Nanobody variants against a euryarchaeal PIN domain protein

The nanobody covers a helical surface on its target, a PIN domain-containing protein from Euryarchaeota, where nonpolar side chains lie among charged and polar ones. All structures and binding effects described here are computed, and none has been measured.

Target sequence: MKIVLDTNVLHDKEFLKWLKKSPHEPILSAVAYIEYLYHHAKKRGSYEEGKAYVDAFLNVLGIRVYPFDDECAKIVVKNALGRWDFSKNARDYMIGALAVKLNAPLITNNKKDFEWYSKVYTPNEFMKLMKDR

Starting nanobody: QVQLQESGGGLVQAGGSLRLSCAASGFTSTPQLMGWYRQAPGKEREFVAAININLVTNYADSVKGRFTISRDNAKNTVYLQMNSLKPEDTAVYYCAALNPEAEDSRDYWGQGTQVTVSS

Numbering is sequential along each chain, and residues belong to the binder unless marked as the target's. At the start, CDR3 places P100 against target Y53, A56 and F57, while Q32 in CDR1 and N54 in CDR2 hydrogen-bond to target N59. Each variant is made from the running best, initially this design.

Predicted binding by the N58→Y + P100→F variant surpasses that of the starting design. In CDR2, Y58 trades a hydrogen bond to target E48 for one to target D55 and lies along target K51 and A52. F100 meets the same nonpolar patch as the proline and may fill it more fully. Either change could be responsible, and both are carried forward.

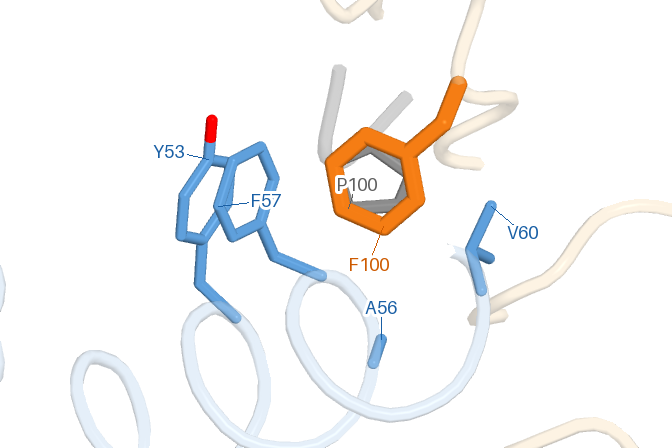
P100→F beside target Y53, A56, F57 and V60, with the old binder overlaid on the new pose, the old side chain gray, the new one orange and target residues blue. In every panel, a dashed line is a polar contact in that particular model; the text goes by what most predictions agree on, which may be fewer bonds.

The L33→D + D104→E variant is expected to bind far less tightly than the running best. It has no reliably modelled position on the target. Previously L33 in CDR1 touched target A52, and D104 in CDR3 formed a salt bridge with target K13. Putting a charge at the leucine's nonpolar contact seems the harsher change.

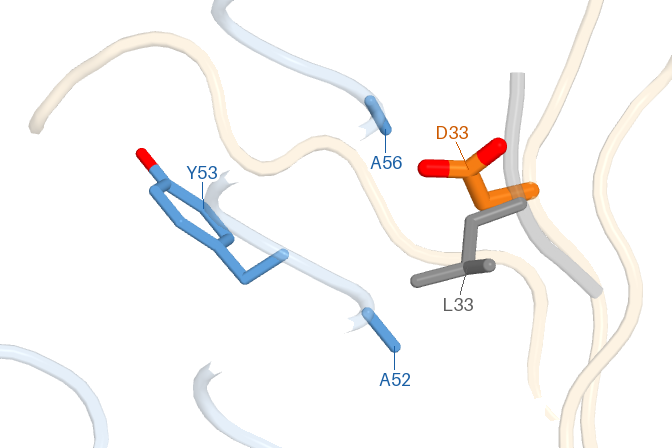
L33→D, overlaid on the earlier pose, near target A52, Y53 and A56.

With Y58→L + Y59→R in place, the target is predicted to be engaged far worse than by the running best. No dependable complex emerges. Leucine cannot supply the ring or the hydroxyl that Y58 presents to target D55, which may be the cost. Y59 bonded to target E48 through its backbone, so the arginine's role is unclear.

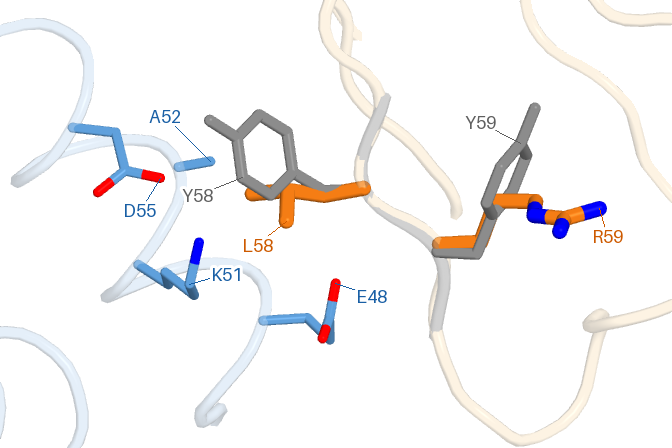
Y58→L + Y59→R, superimposed on the earlier pose, with target E48, K51, A52 and D55.

With L33→F + E103→Q, the modelled binder underperforms the running best. F33 still rests on target A52, gaining no new partner for its bulk. In CDR3, E103 had a salt bridge with target K17, whereas Q103 only grazes target K13 and K17, so the lost charge pair may contribute.

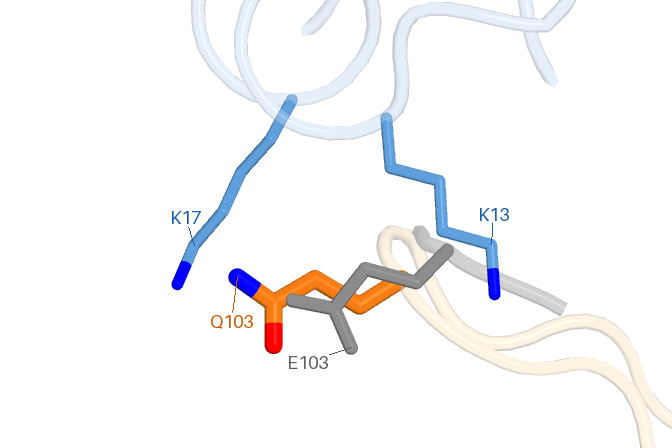
E103→Q next to target K13 and K17.

The computed interaction between the target and the Y59→F + A102→G variant is essentially unaffected. F59 retains the backbone hydrogen bond to target E48, which needs no hydroxyl. G102 gives up the alanine's contact with target K17, perhaps offset by D104 and S105 settling against target K13 and Y53, respectively. Neither change is kept.

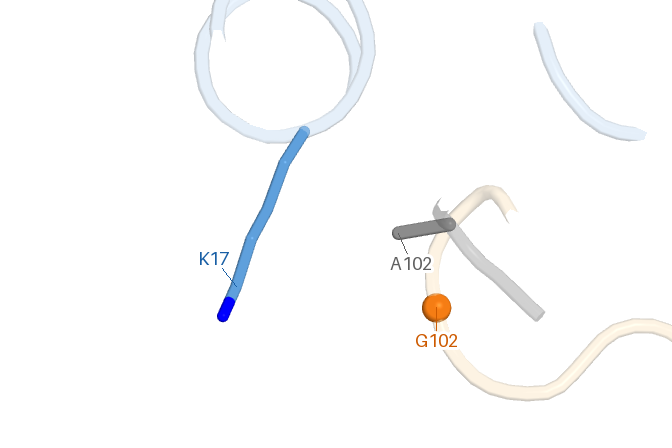
A102→G beside target K17.

With N52→T + A102→Y in place, the binder is predicted to bind the target better. N52 in CDR2 had no lasting contact, but T52 sits against target A56 and V60. Where alanine touched target K17, Y102 reaches the hydrophobic target residues L16, F57 and L61. The binder shifts position, and the added nonpolar contact probably helps. Both changes are carried forward.

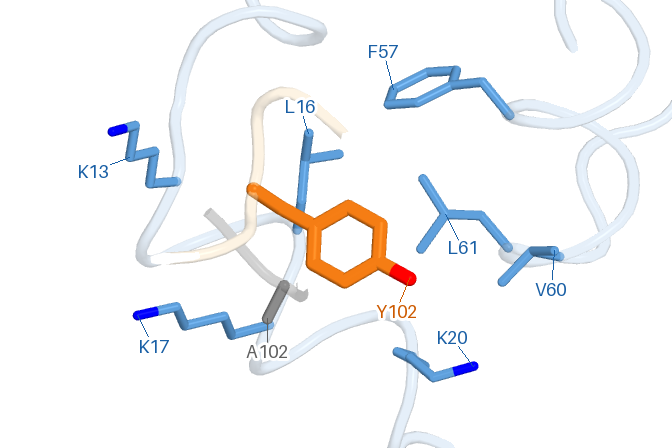
A102→Y among target residues including L16, K17, F57 and L61.

Predicted binding by the T52→Y + E101→L variant trails that of the running best by a wide margin. The binder cannot be placed with any certainty. Tyrosine may be too large for the threonine's spot at target A56 and V60. Leucine also cannot make the side-chain hydrogen bonds from E101 to target H11, Y36 and H40, though this pairing cannot show whether they matter.

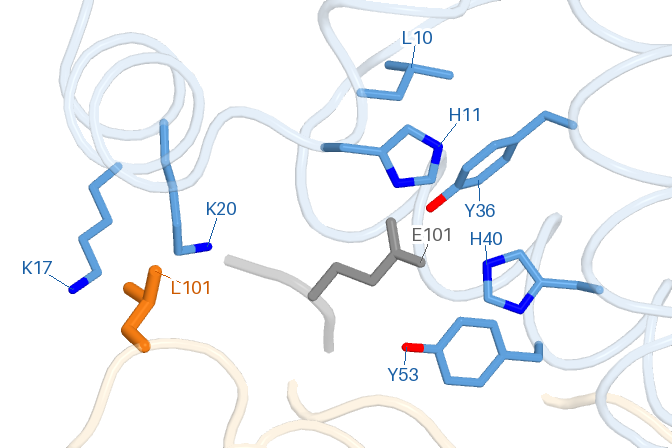
E101→L, overlaid on the earlier pose, with target residues including H11, Y36, H40 and Y53.

The Y102→D + D104→V variant is expected to bind less tightly than the running best. D102 leaves the tyrosine's hydrophobic site and only brushes target K13 and K17. V104 exchanges a salt bridge with target K17 for contact with target K13, and the binder shifts. Either the vacated site or the broken charge pair could explain the decline.

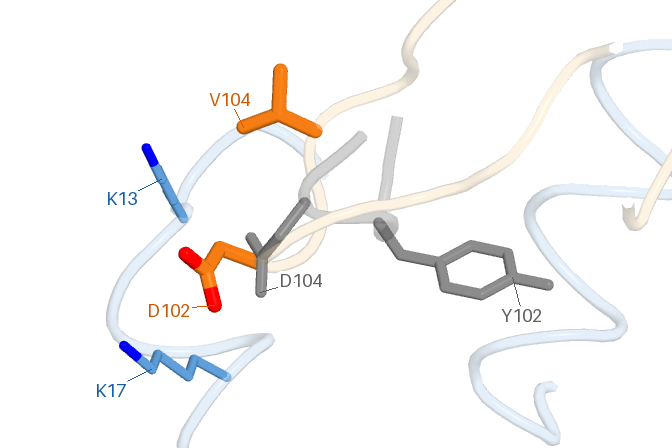
Y102→D + D104→V near target K13 and K17, with the old binder overlaid on the new pose.

With Y58→K + F100→M in place, modelled engagement of the target is far worse than for the running best. No trustworthy bound arrangement is found. Y58 covered target A52, D55 and A56, and F100 covered target Y53, A56, F57 and V60. Flexible chains probably replace these broad, rigid rings poorly.

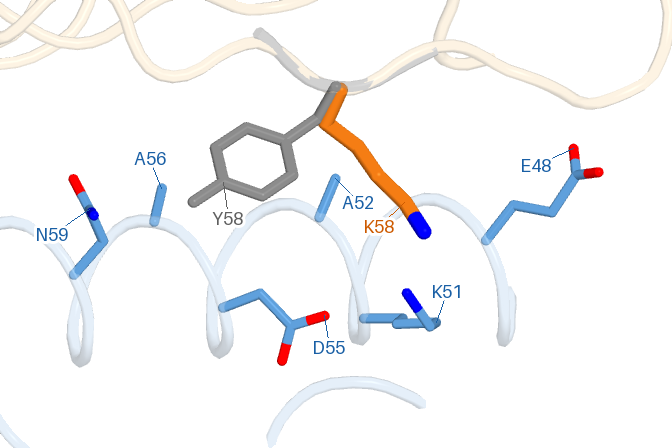
Y58→K, superimposed on the earlier pose, near target residues including A52, D55 and A56.

With F100→A + E103→Q, the binder is predicted to underperform the running best. Of the phenylalanine's partners, A100 reaches only target A56, and the binder shifts so that T52 loses target A56 and V60. Position 103 makes only glancing contact before and after, which suggests that the missing ring matters more.

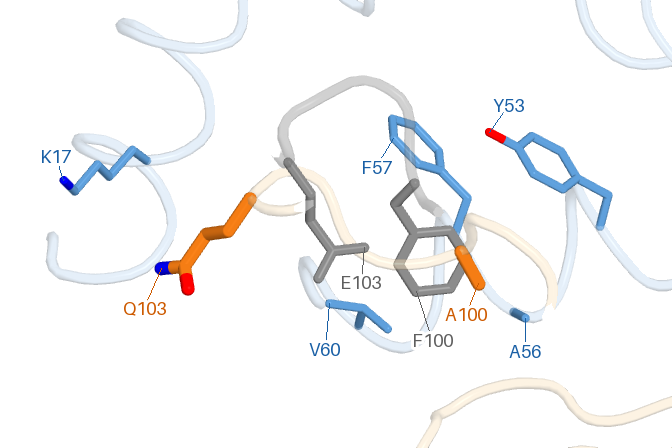
F100→A + E103→Q with target K17, Y53, A56, F57 and V60.

The computed interaction between the target and the T52→K + E101→Q variant suffers greatly. Its geometry is too uncertain to show new contacts. Lysine brings length and charge to the threonine's nonpolar contact with target A56 and V60, while glutamine retains some of glutamate's hydrogen-bonding ability. As with T52→Y, crowding at position 52 is a plausible cause.

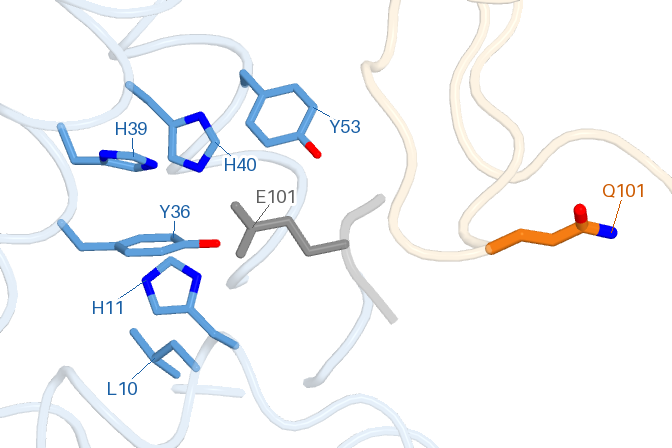
E101→Q, overlaid on the earlier pose, with target L10, H11, Y36, H39, H40 and Y53.

With Q32→D + E101→L in place, the binder is expected to bind the target better. L101 abandons the glutamate's hydrogen bonds and nestles among target K13, L16, K17 and L61, while Y102 withdraws from target L16 and F57. Leucine probably suits both the target's leucines and the nonpolar stems of its lysines. D32 makes firmer contact with target V60, where I53 joins it. Both changes are carried forward, and T52→Y now looks the likelier culprit in the earlier pairing with E101→L.

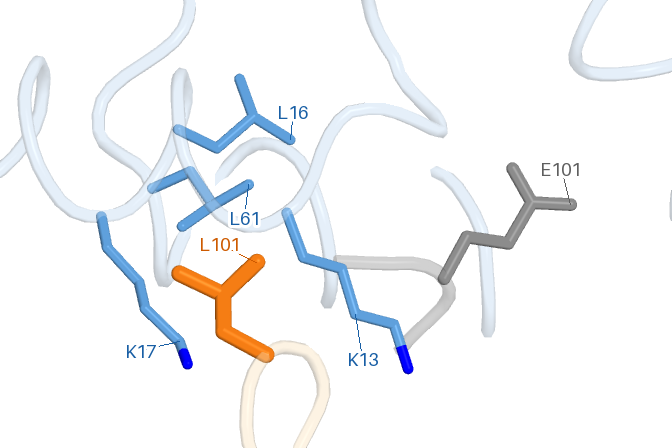
E101→L among target K13, L16, K17 and L61, with the old binder overlaid on the new pose.

Predicted binding by the D32→Y + I53→W variant falls far behind that of the running best. Both positions still touch target V60, but T52 and V56 lose target N59, and framework R45 loses its salt bridge with target E49. Two large rings around one valine may disturb the seating of the binder.

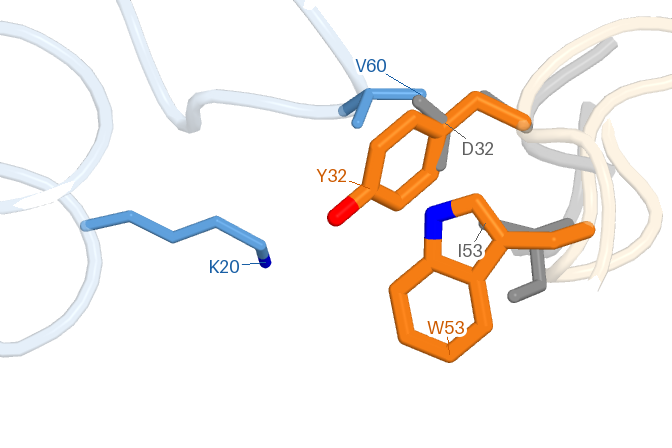
D32→Y + I53→W beside target K20 and V60.

The T52→S + I53→Y variant is predicted to bind less tightly than the running best. S52 only skims target N59 and V60, lacking the threonine's hydrogen bond and close fit, and Y53 loses the isoleucine's hold on target V60. Y58 also stops bonding to the backbone of target D55, suggesting a looser CDR2.

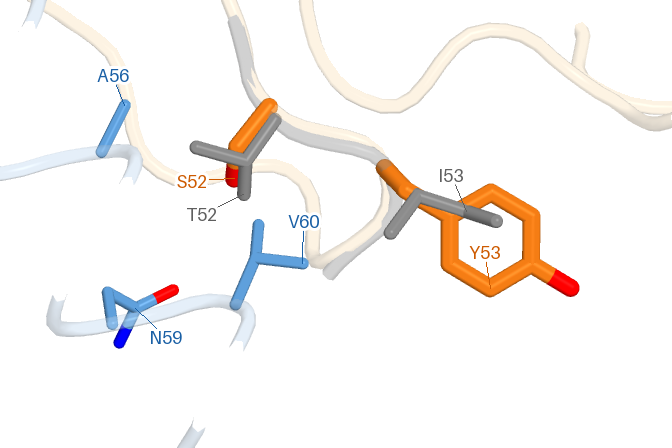
T52→S + I53→Y near target A56, N59 and V60.

With T52→A + Y102→D in place, the target is predicted to be engaged about as well as by the running best. The alanine keeps only a faint contact with target V60, and the contacts do not explain why this costs so little. D102 swaps contact with target K17 for a backbone hydrogen bond to target K13. Aspartate may be tolerated now because L101 covers the hydrophobic site. Neither change is kept.

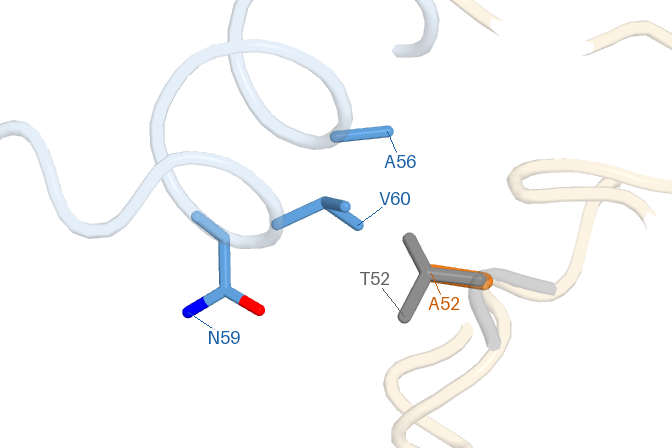
T52→A beside target A56, N59 and V60.

With N54→L + F100→M, the modelled binder greatly underperforms the running best. L54 touches target N59 but cannot form the asparagine's hydrogen bond. M100 meets the same residues as phenylalanine, yet I53, L98 and S105 lose their respective contacts with target V60, Y53 and K13. The missing bond and the missing ring may both contribute.

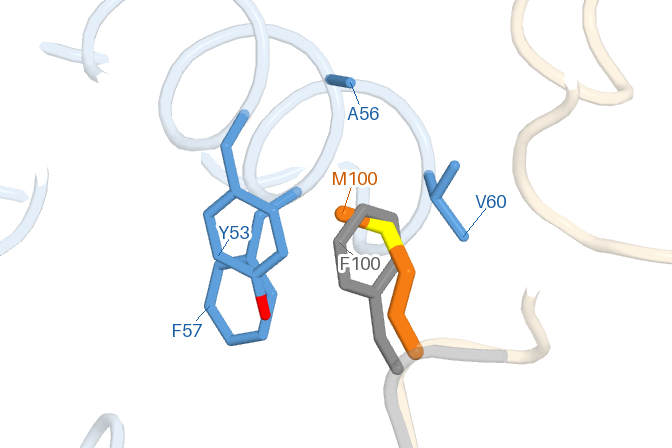
F100→M against target Y53, A56, F57 and V60.

The computed interaction between the target and the N99→E + L101→E variant suffers severely. Position 99 in CDR3 has no persistent contact in either form. E101 gives up the leucine's site around target L16 and L61 and scarcely reaches target K17, while S105 loses its bond to target K13. Lost hydrophobic contact is the likely cause, although the charge at 99 could add to it.

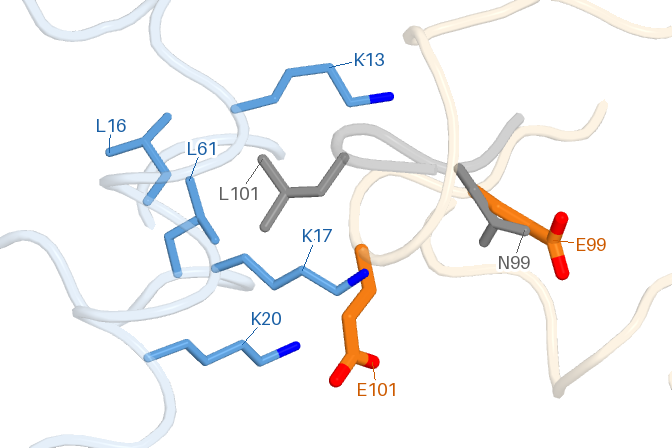
N99→E + L101→E with target K13, L16, K17, K20 and L61.

The best design overall carries Q32→D + N52→T + N58→Y + P100→F + E101→L + A102→Y, and its predicted binding is far better than that of the start.

Final nanobody: QVQLQESGGGLVQAGGSLRLSCAASGFTSTPDLMGWYRQAPGKEREFVAAITINLVTYYADSVKGRFTISRDNAKNTVYLQMNSLKPEDTAVYYCAALNFLYEDSRDYWGQGTQVTVSS

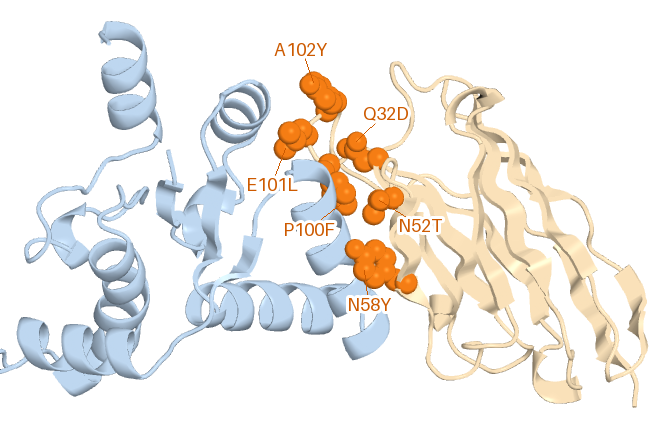
The final complex, with the target pale blue, the binder pale orange and side chains that differ from the start as orange spheres.

The predictions favor a binder that covers this target's nonpolar helical surface with well-fitted side chains, although paired changes leave individual contributions uncertain. They favor phenylalanine at 100 over target Y53, A56, F57 and V60, tyrosine at 58 along target A52, D55 and A56, and leucine at 101 against target L16 and L61. Once that leucine is present, position 102 appears permissive.

Around target N59 and V60, they favor a small residue such as threonine at 52, isoleucine at 53 and a hydrogen-bonding asparagine at 54. Polar contacts complete the modelled interface, with Y37 and R45 meeting target E49, S105 meeting target K13 and D107 meeting target R44, though these positions are not varied. The predictions argue against long or bulky side chains at 52, aromatic rings at 53, a charge at 33, removing the rings at 58 or 100, and returning glutamate to 101.